# Nanobody mutations against an iron-sulfur cluster assembly accessory protein

The target was the iron-sulfur cluster assembly accessory protein from Thermodesulfobacteriota.

Target sequence: MLEITVSAEVVKKFKSILSEENNEDAVFRIRETKVGGGCKSHMELRVGIDEREDPDEEQEIKVDGLPFVVSNEVIDSYGEKFSVAADENGMPAVKTPGRMPDCTRPSCSLGSA

Starting nanobody, numbered sequentially: QVQLVESGGGVVQPGRSLRLSCAASGFTFDDYAMGWYRQAPGKQRELVARIFRVGKSTNYADSVKGRFTISRDNSKNTMYLQMNSLKPEDTAVYYCAARDLLLGSVNYTYWGQGTQVTVSS

Predicted starting complex, target first:
């Protein structure tokens, strides 16, 4: 079962962001993002503003009224547990507390995405 | 390193069509929302059309609905704007934009250099 924990600080920030987006269909998506370039690149999980895509290929839950979406591919790669909390700079950061990130490399057999 | 290069602008008569292209490089195209903005002399830059990462969701300014169609081909790292039934008020410099919607870093909008569209009788 998809589980996302969001800190109170981030919930407040995300509610403000969603109200300013002026798009009733907007969601928050946790997804893989390529970081770095060339041979030093790697994949990281990040959260961003997005819209729903294919309901057969992603799961949605609400956290304190905020809509979050995660693709089945990301769940398969990182597990069903995610946390979103502010980092030392106050910016939202995604962590997978129940799973270590050995699938962050493109050559990982589990991270064929 | 990031480049957005617009093409397809020109001078056309009212009622005619133009197709703008925006070729992108230096970033993962599929991870960005893309858009077309325009700026007429003496006016503020305004959103014309926006398209999300996959291309399923689009948004248009009221002034262009039904006449303009935004699209993207992620295999070619290219976004398009089909502009039909052009009017003199569509005269402007058209800019391609890529918007990073990811939170947790500074969200930058990358801009192209612009392409001139002039609609005159």
């Amino acid at each position: 079962m998809l589980e996302i924990t969001v800190s109170a600080e981030v919930v407040k920030k995300f509610k403000s962001i969603l109200s300013e987006e002026n798009n009733e269909d907007a969601v928050f998506r946790i997804r893989e993002t390529k970081v770095g370039g060339g041979c030093k690149s790697h994949m990281e999980l990040r959260v961003g503003i997005d819209e729903r895509e294919d309901p057969d290929e992603e799961q949605e839950i609400k956290v304190d009224g905020l809509p979050f979406v995660v693709s089945n591919e990301v769940i398969d790669s990182y597990g069903e547990k995610f946390s979103v909390a502010a980092d030392e700079n106050g910016m939202p950061a995604v962590k997978t507390p129940g799973r270590m990130p050995d699938c962050t490399r493109p050559s990982c057999s589990l991270g064929s995405a | 390193q990031v480049q957005l290069v617009e093409s397809g602008g020109g001078v056309v008569q009212p009622g005619r069509s133009l197709r703008l292209s925006c070729a992108a490089s230096g970033f993962t195209f599929d991870d960005y929302a893309m858009g077309w903005y325009r700026q007429a002399p003496g006016k503020q830059r305004e959103l014309v059309a926006r398209i999300f990462r996959v291309g399923k969701s689009t948004n248009y300014a009221d002034s262009v609905k039904g006449r303009f169609t935004i699209s993207r081909d992620n295999s070619k790292n290219t976004m398009y704007l089909q502009m039909n039934s052009l009017k003199p008020e569509d005269t402007a410099v058209y800019y391609c934009a890529a918007r990073d919607l990811l939170l947790g870093s500074v969200n930058y909008t990358y801009w192209g250099q612009g392409t001139q569209v002039t609609v005159s009788s």

All structures and outcomes described here were predicted by a model, and none was measured experimentally.

## R53I

The first variant carried R53I in CDR2. The arginine had formed salt bridges with target D50 and E53, while lying against target R31 and near the similarly charged R29.

The mutation was computed to be strongly unfavorable, and the starting design remained the parent. The variant could not be placed reliably on the target. The salt bridges were probably worth more than any relief from the neighboring positive charges.

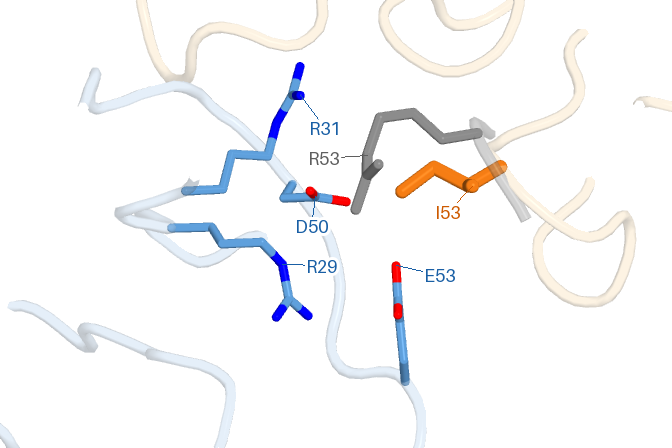
R53I laid onto the parent's pose, with the old side chain gray, the new one orange, and target R29, R31, D50 and E53 blue. Here and below, any dashes link polar atoms that lie close in one sampled model; the text follows the consensus of the predictions, so the two can differ.

## F52Y and L102F

This variant combined F52Y in CDR2 with L102F in CDR3. F52 had rested against target D50 and E51, and L102 against target T33 and R46.

The pair was computed to be favorable and was carried forward. Y52 kept the old contacts and added hydrogen bonds to target E21 and N23, while F102 extended its reach to target R31, V47 and G48. Binder L103 shifted from target F14, I17 and F28 toward M91. Either the added hydroxyl or the broader side chain at 102 could have supplied the gain.

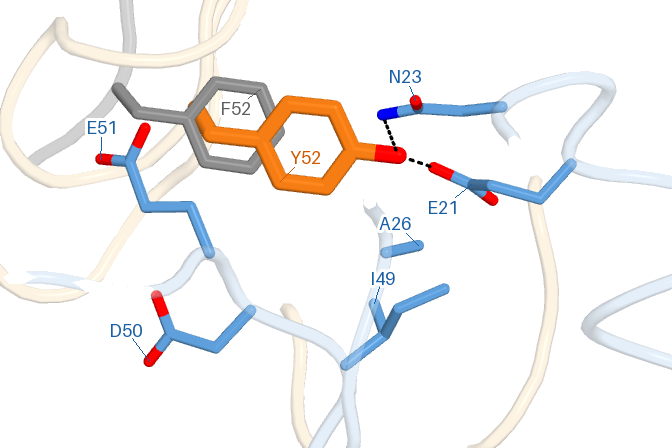
F52Y among target E21, N23, D50 and E51.

## V106P and N107R

Both V106P and N107R lay in CDR3. V106 had touched target E20, whereas N107 had no consistent partner.

Computed to be favorable, this variant became the parent. P106 only grazed target M91, and R107 brushed target I17, E21 and I49, so direct contacts explained little. Proline may have stiffened the loop, or arginine may have complemented the nearby acidic helix.

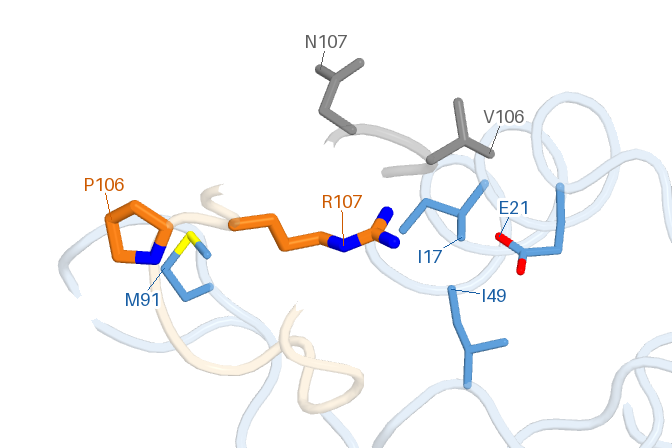
V106P and N107R near target I17, E21, I49 and M91, with the earlier binder laid onto the variant's pose.

## K56I

K56I replaced a CDR2 lysine that lay against target E53 and hydrogen-bonded to that residue's backbone. Its own backbone bonded to target E51.

The change was computed to be neutral and was not kept. I56 retained the backbone bond and touched target E51 and E53, suggesting that the lysine's charge was dispensable.

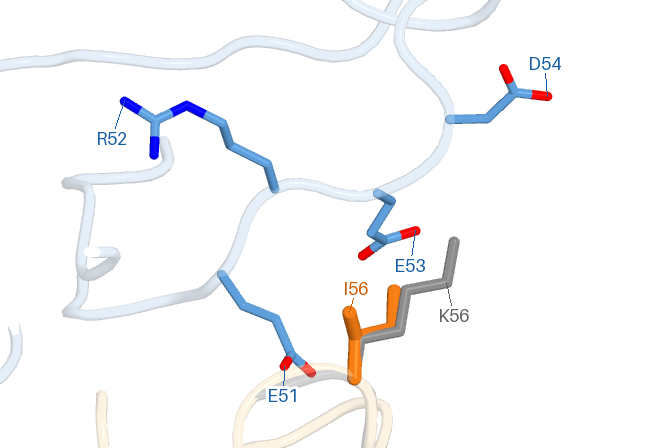
K56I beside target E51, R52, E53 and D54.

## R53Y

R53Y put an aromatic ring in place of the CDR2 arginine that paired with target D50 and E53 and bonded through its backbone to E51.

This substitution was computed to be highly unfavorable. Y53 made only glancing contact with target D50, and binder V54 lost its hold on target E51. Like isoleucine, tyrosine apparently could not compensate for the missing charge pairs.

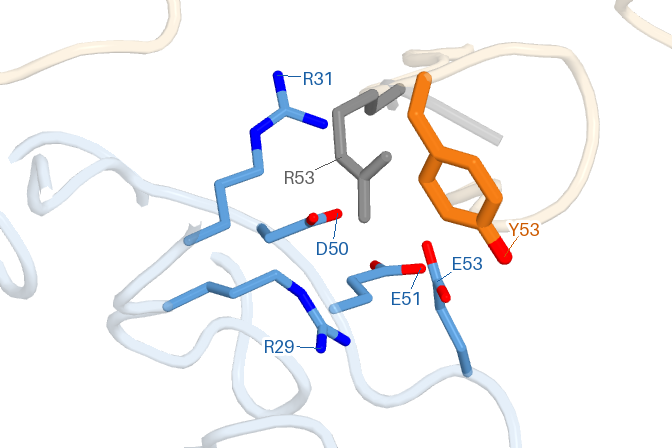
R53Y with target R29, R31, D50, E51 and E53.

## A33L

A33L enlarged a CDR1 alanine that had made no lasting contact with the target.

The mutation was computed to be favorable and joined the parent. L33 just reached target E21, and binder R50 gained a hydrogen bond to the backbone of target N22. Leucine may have helped indirectly, by positioning its neighbors.

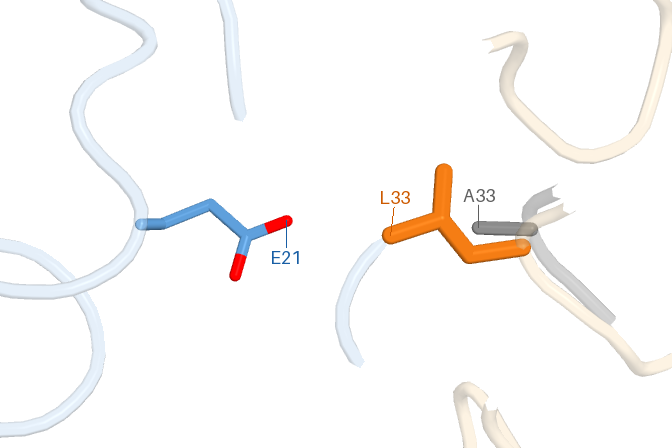
A33L near target E21.

## D30R and R99L

Here D30R in CDR1 accompanied R99L in CDR3. D30 had only skimmed target R31, while R99 had formed a salt bridge with target E21.

Together they were computed to be strongly unfavorable. R30 found a salt bridge with target E53, but L99 had no stable partner, and binder R50 lost its bonds to the backbone of target E21 and N22. Disruption around E21 was a plausible cause, although neither mutation was tried alone.

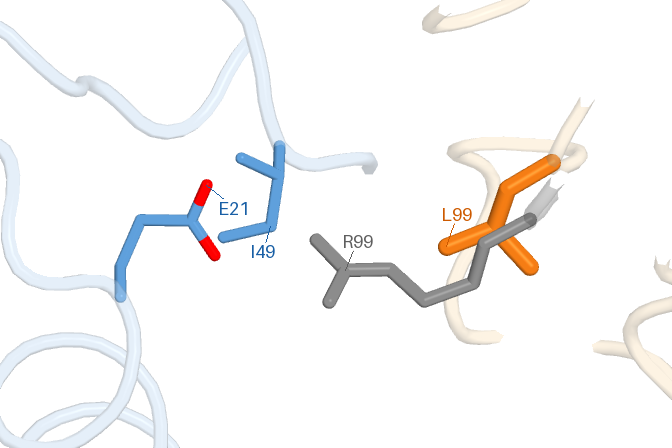
R99L beside target E21 and I49.

## D31E and V54K

D31E lengthened a CDR1 aspartate that had a salt bridge to target R31 and a hydrogen bond to T33. V54K replaced a CDR2 valine lying against target E51 and E53.

The variant was computed to be unfavorable. Binder E31 kept the hydrogen bond but lost the salt bridge, while K54 gained one with target E53 and stopped packing against E51. The new charge pair evidently fell short, perhaps because the shorter original side chains fitted better.

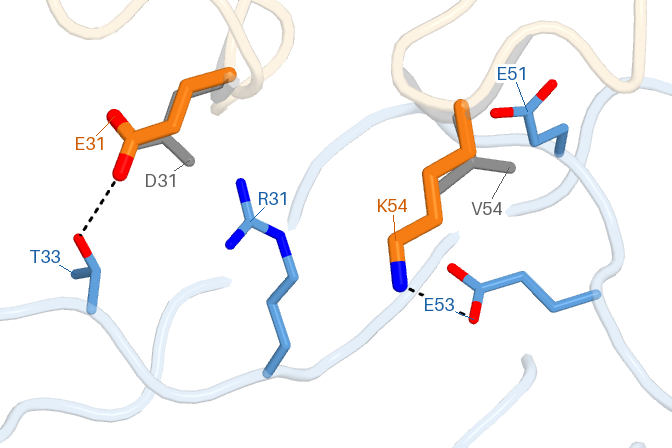
D31E and V54K with target R31, T33, E51 and E53.

## F102W and L103Y

F102W and L103Y enlarged adjacent CDR3 residues. F102 had covered target R31, T33, R46 and V47. L103 had nestled among target F14, I17, F28, G48 and I49, with a backbone-to-backbone hydrogen bond to V47.

The combination was computed to be unfavorable by a wide margin. W102 kept most of its predecessor's contacts, but Y103 touched only target M91 and lacked the backbone bond. Tyrosine may have been too bulky or polar for that hydrophobic patch, though W102 could also have contributed.

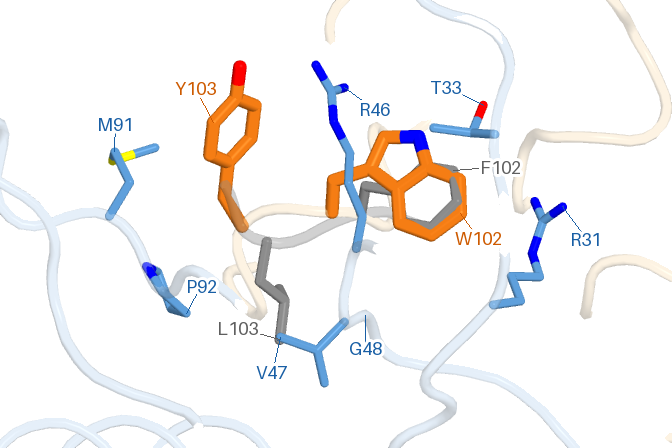
F102W and L103Y among target R31, T33, R46, V47 and M91.

## Y52R and G104P

Y52R removed the CDR2 tyrosine that hydrogen-bonded to target E21 and N23 and leaned on E51. G104P replaced a CDR3 glycine in faint contact with target V47, M91 and P92.

This pair was computed to be strongly unfavorable, and no dependable binding arrangement emerged. Losing the ring could have been responsible, as could constraining the backbone next to binder L103.

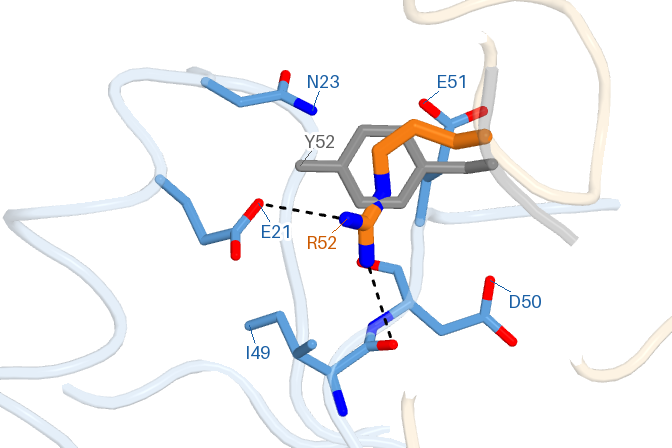
Y52R with target E21, N23, I49, D50 and E51.

## G55K

G55K added a long, charged side chain to a CDR2 glycine whose backbone bonded to target E51.

The effect was computed to be sharply unfavorable. K55 made no persistent contact, and binder R53 also lost its backbone bond to target E51. Glycine probably allowed a turn conformation that lysine could not readily adopt.

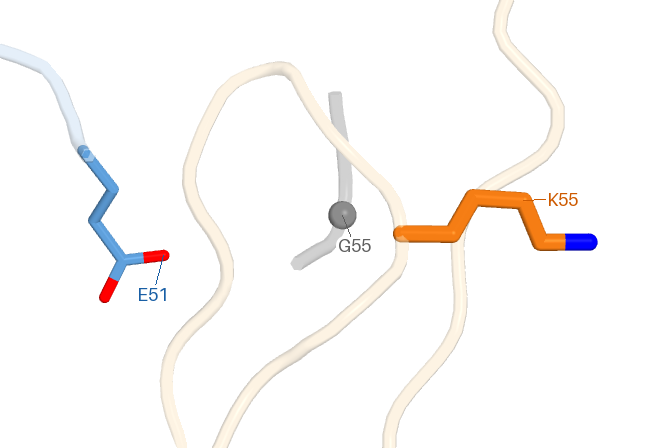
G55K next to target E51.

## V54I and L103Y

This variant paired V54I in CDR2 with L103Y in CDR3. V54 had contacted target E51 and E53, and L103 had occupied the patch around target F14, I17 and F28.

It was computed to be heavily unfavorable. I54 preserved valine's contacts, whereas Y103 retained only target I17 and lost the backbone bond to V47. Both variants containing L103Y had lost that bond, making it the likelier cause, though it was never isolated.

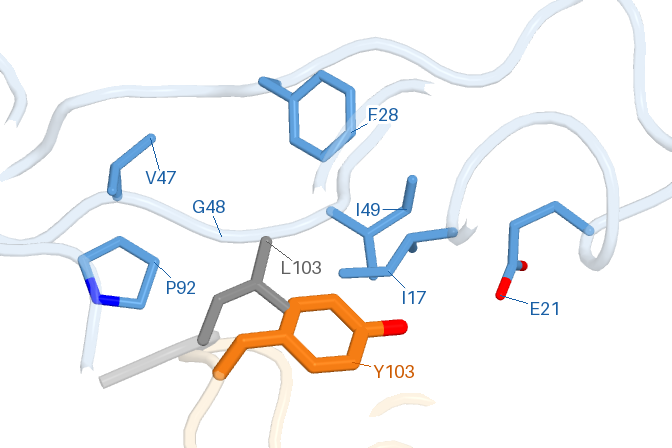
L103Y among target I17, F28, V47, G48 and I49.

## Y52E

Y52E introduced an acid where the CDR2 tyrosine had touched target E21, N23 and E51.

The mutation was computed to be strongly unfavorable and left the binder's placement uncertain. Glutamate likely sacrificed the ring's packing while being repelled by the target's own glutamates.

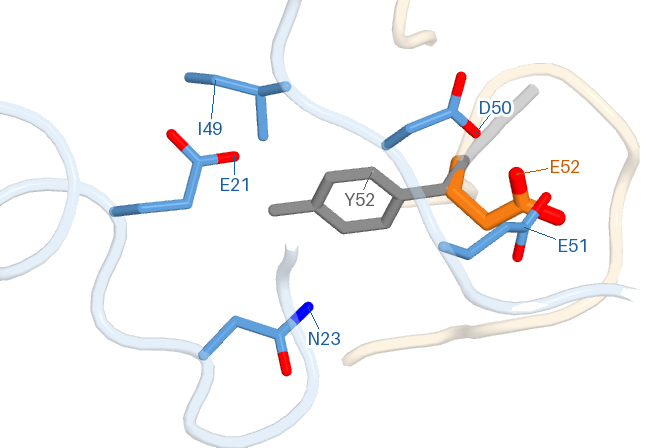
Y52E laid onto the parent's pose, near target E21, N23, D50 and E51.

## R53E and F102V

R53E reversed the CDR2 charge facing target D50 and E53. F102V shrank the CDR3 side chain spanning target R31, T33, R46 and V47.

Computed to be highly unfavorable, this variant yielded no trustworthy complex. The result matched the other replacements of R53, although reduced packing at 102 may have added to the cost.

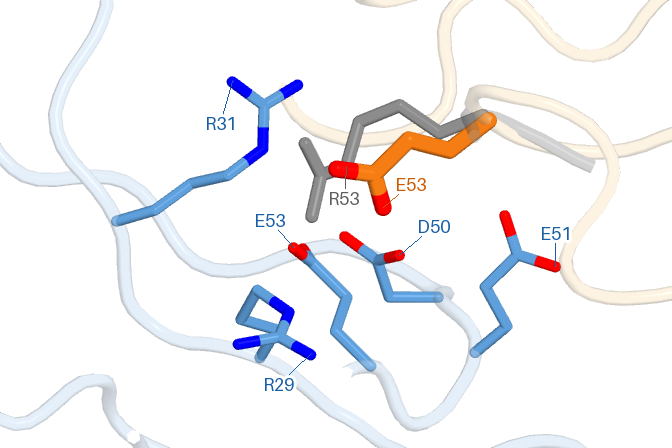
R53E laid onto the parent's pose, with target R29, R31, D50 and E53.

## Y52W and S57T

Y52W and S57T both altered CDR2. Y52 had hydrogen-bonded to target E21 and N23, and S57 to target N23 and, through its backbone, E51.

These mutations were computed to be strongly unfavorable together. W52 packed broadly and T57 bonded to target E51, but neither bonded to E21 or N23. The backbones of binder R53, G55 and K56 also released target E51, suggesting that added bulk had displaced the loop.

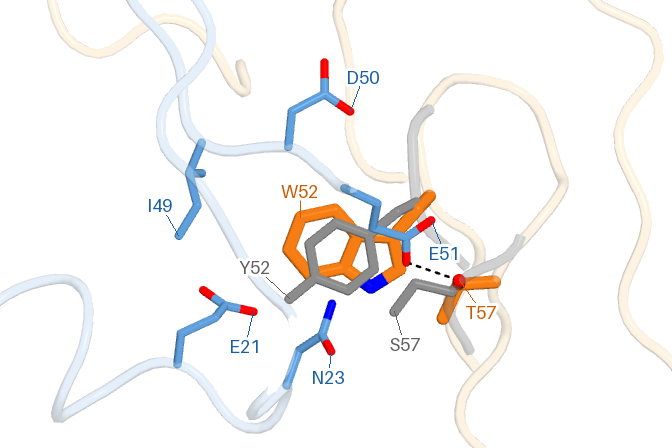
Y52W and S57T beside target E21, N23, I49, D50 and E51.

## K56H and L103E

K56H replaced the CDR2 lysine alongside target E53. L103E put a charge on the CDR3 position facing target F14, I17 and F28.

The result was computed to be very unfavorable. H56 kept its backbone bond to target E51 but left E53, and E103 touched only target M91. Because position 56 had tolerated isoleucine, the cost of burying an acid at 103 was the likelier explanation.

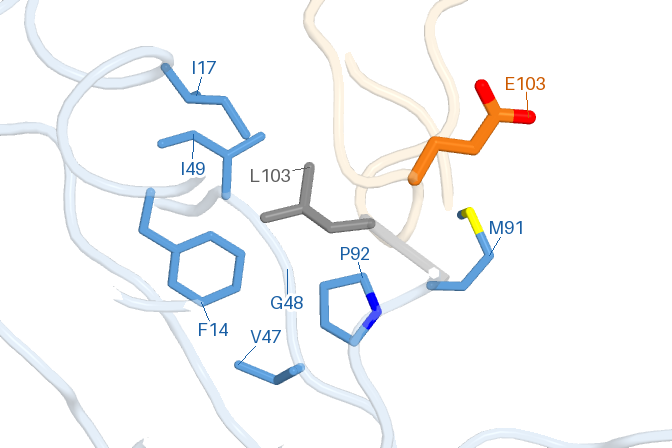
L103E with target F14, I17, V47, I49 and M91.

## The resulting design

The best design carried A33L, F52Y, L102F, V106P and N107R. It was computed to be far more favorable than the start, and its interface was predicted with confidence.

Final sequence: QVQLVESGGGVVQPGRSLRLSCAASGFTFDDYLMGWYRQAPGKQRELVARIYRVGKSTNYADSVKGRFTISRDNSKNTMYLQMNSLKPEDTAVYYCAARDLFLGSPRYTYWGQGTQVTVSS

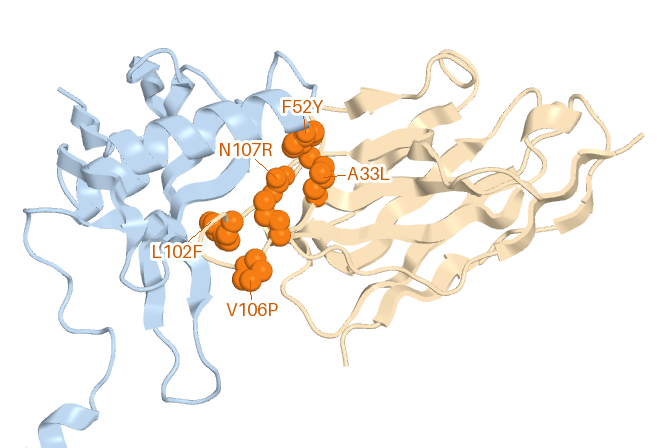
The whole final complex, with the target pale blue, the binder pale orange, and side chains that differ from the start as orange spheres.

## What the target wants from a binder

In CDR3, the predictions favored backbone pairing of L101 and L103 with target I49 and V47. Leucine at 103 suited the hydrophobic patch, with phenylalanine at 102 covering the adjacent strands.

In CDR2, they favored tyrosine at 52 for packing and hydrogen bonding, arginine at 53 for target D50 and E53, and glycine at 55 within a loop whose backbone held target E51. Elsewhere, binder D31 paired with target R31, and binder R50, R99 and R107 all formed salt bridges with target E21 in the final model. Leucine at binder position 33 helped despite minimal contact.

The predictions argued against replacing binder R53 or G55 and against placing an acid at 52. On the evidence of paired mutations only, they also discouraged tyrosine or glutamate at 103, tryptophan or arginine at 52, and loss of R99. Variants that gained a salt bridge to target E53 while losing an existing one fared worse.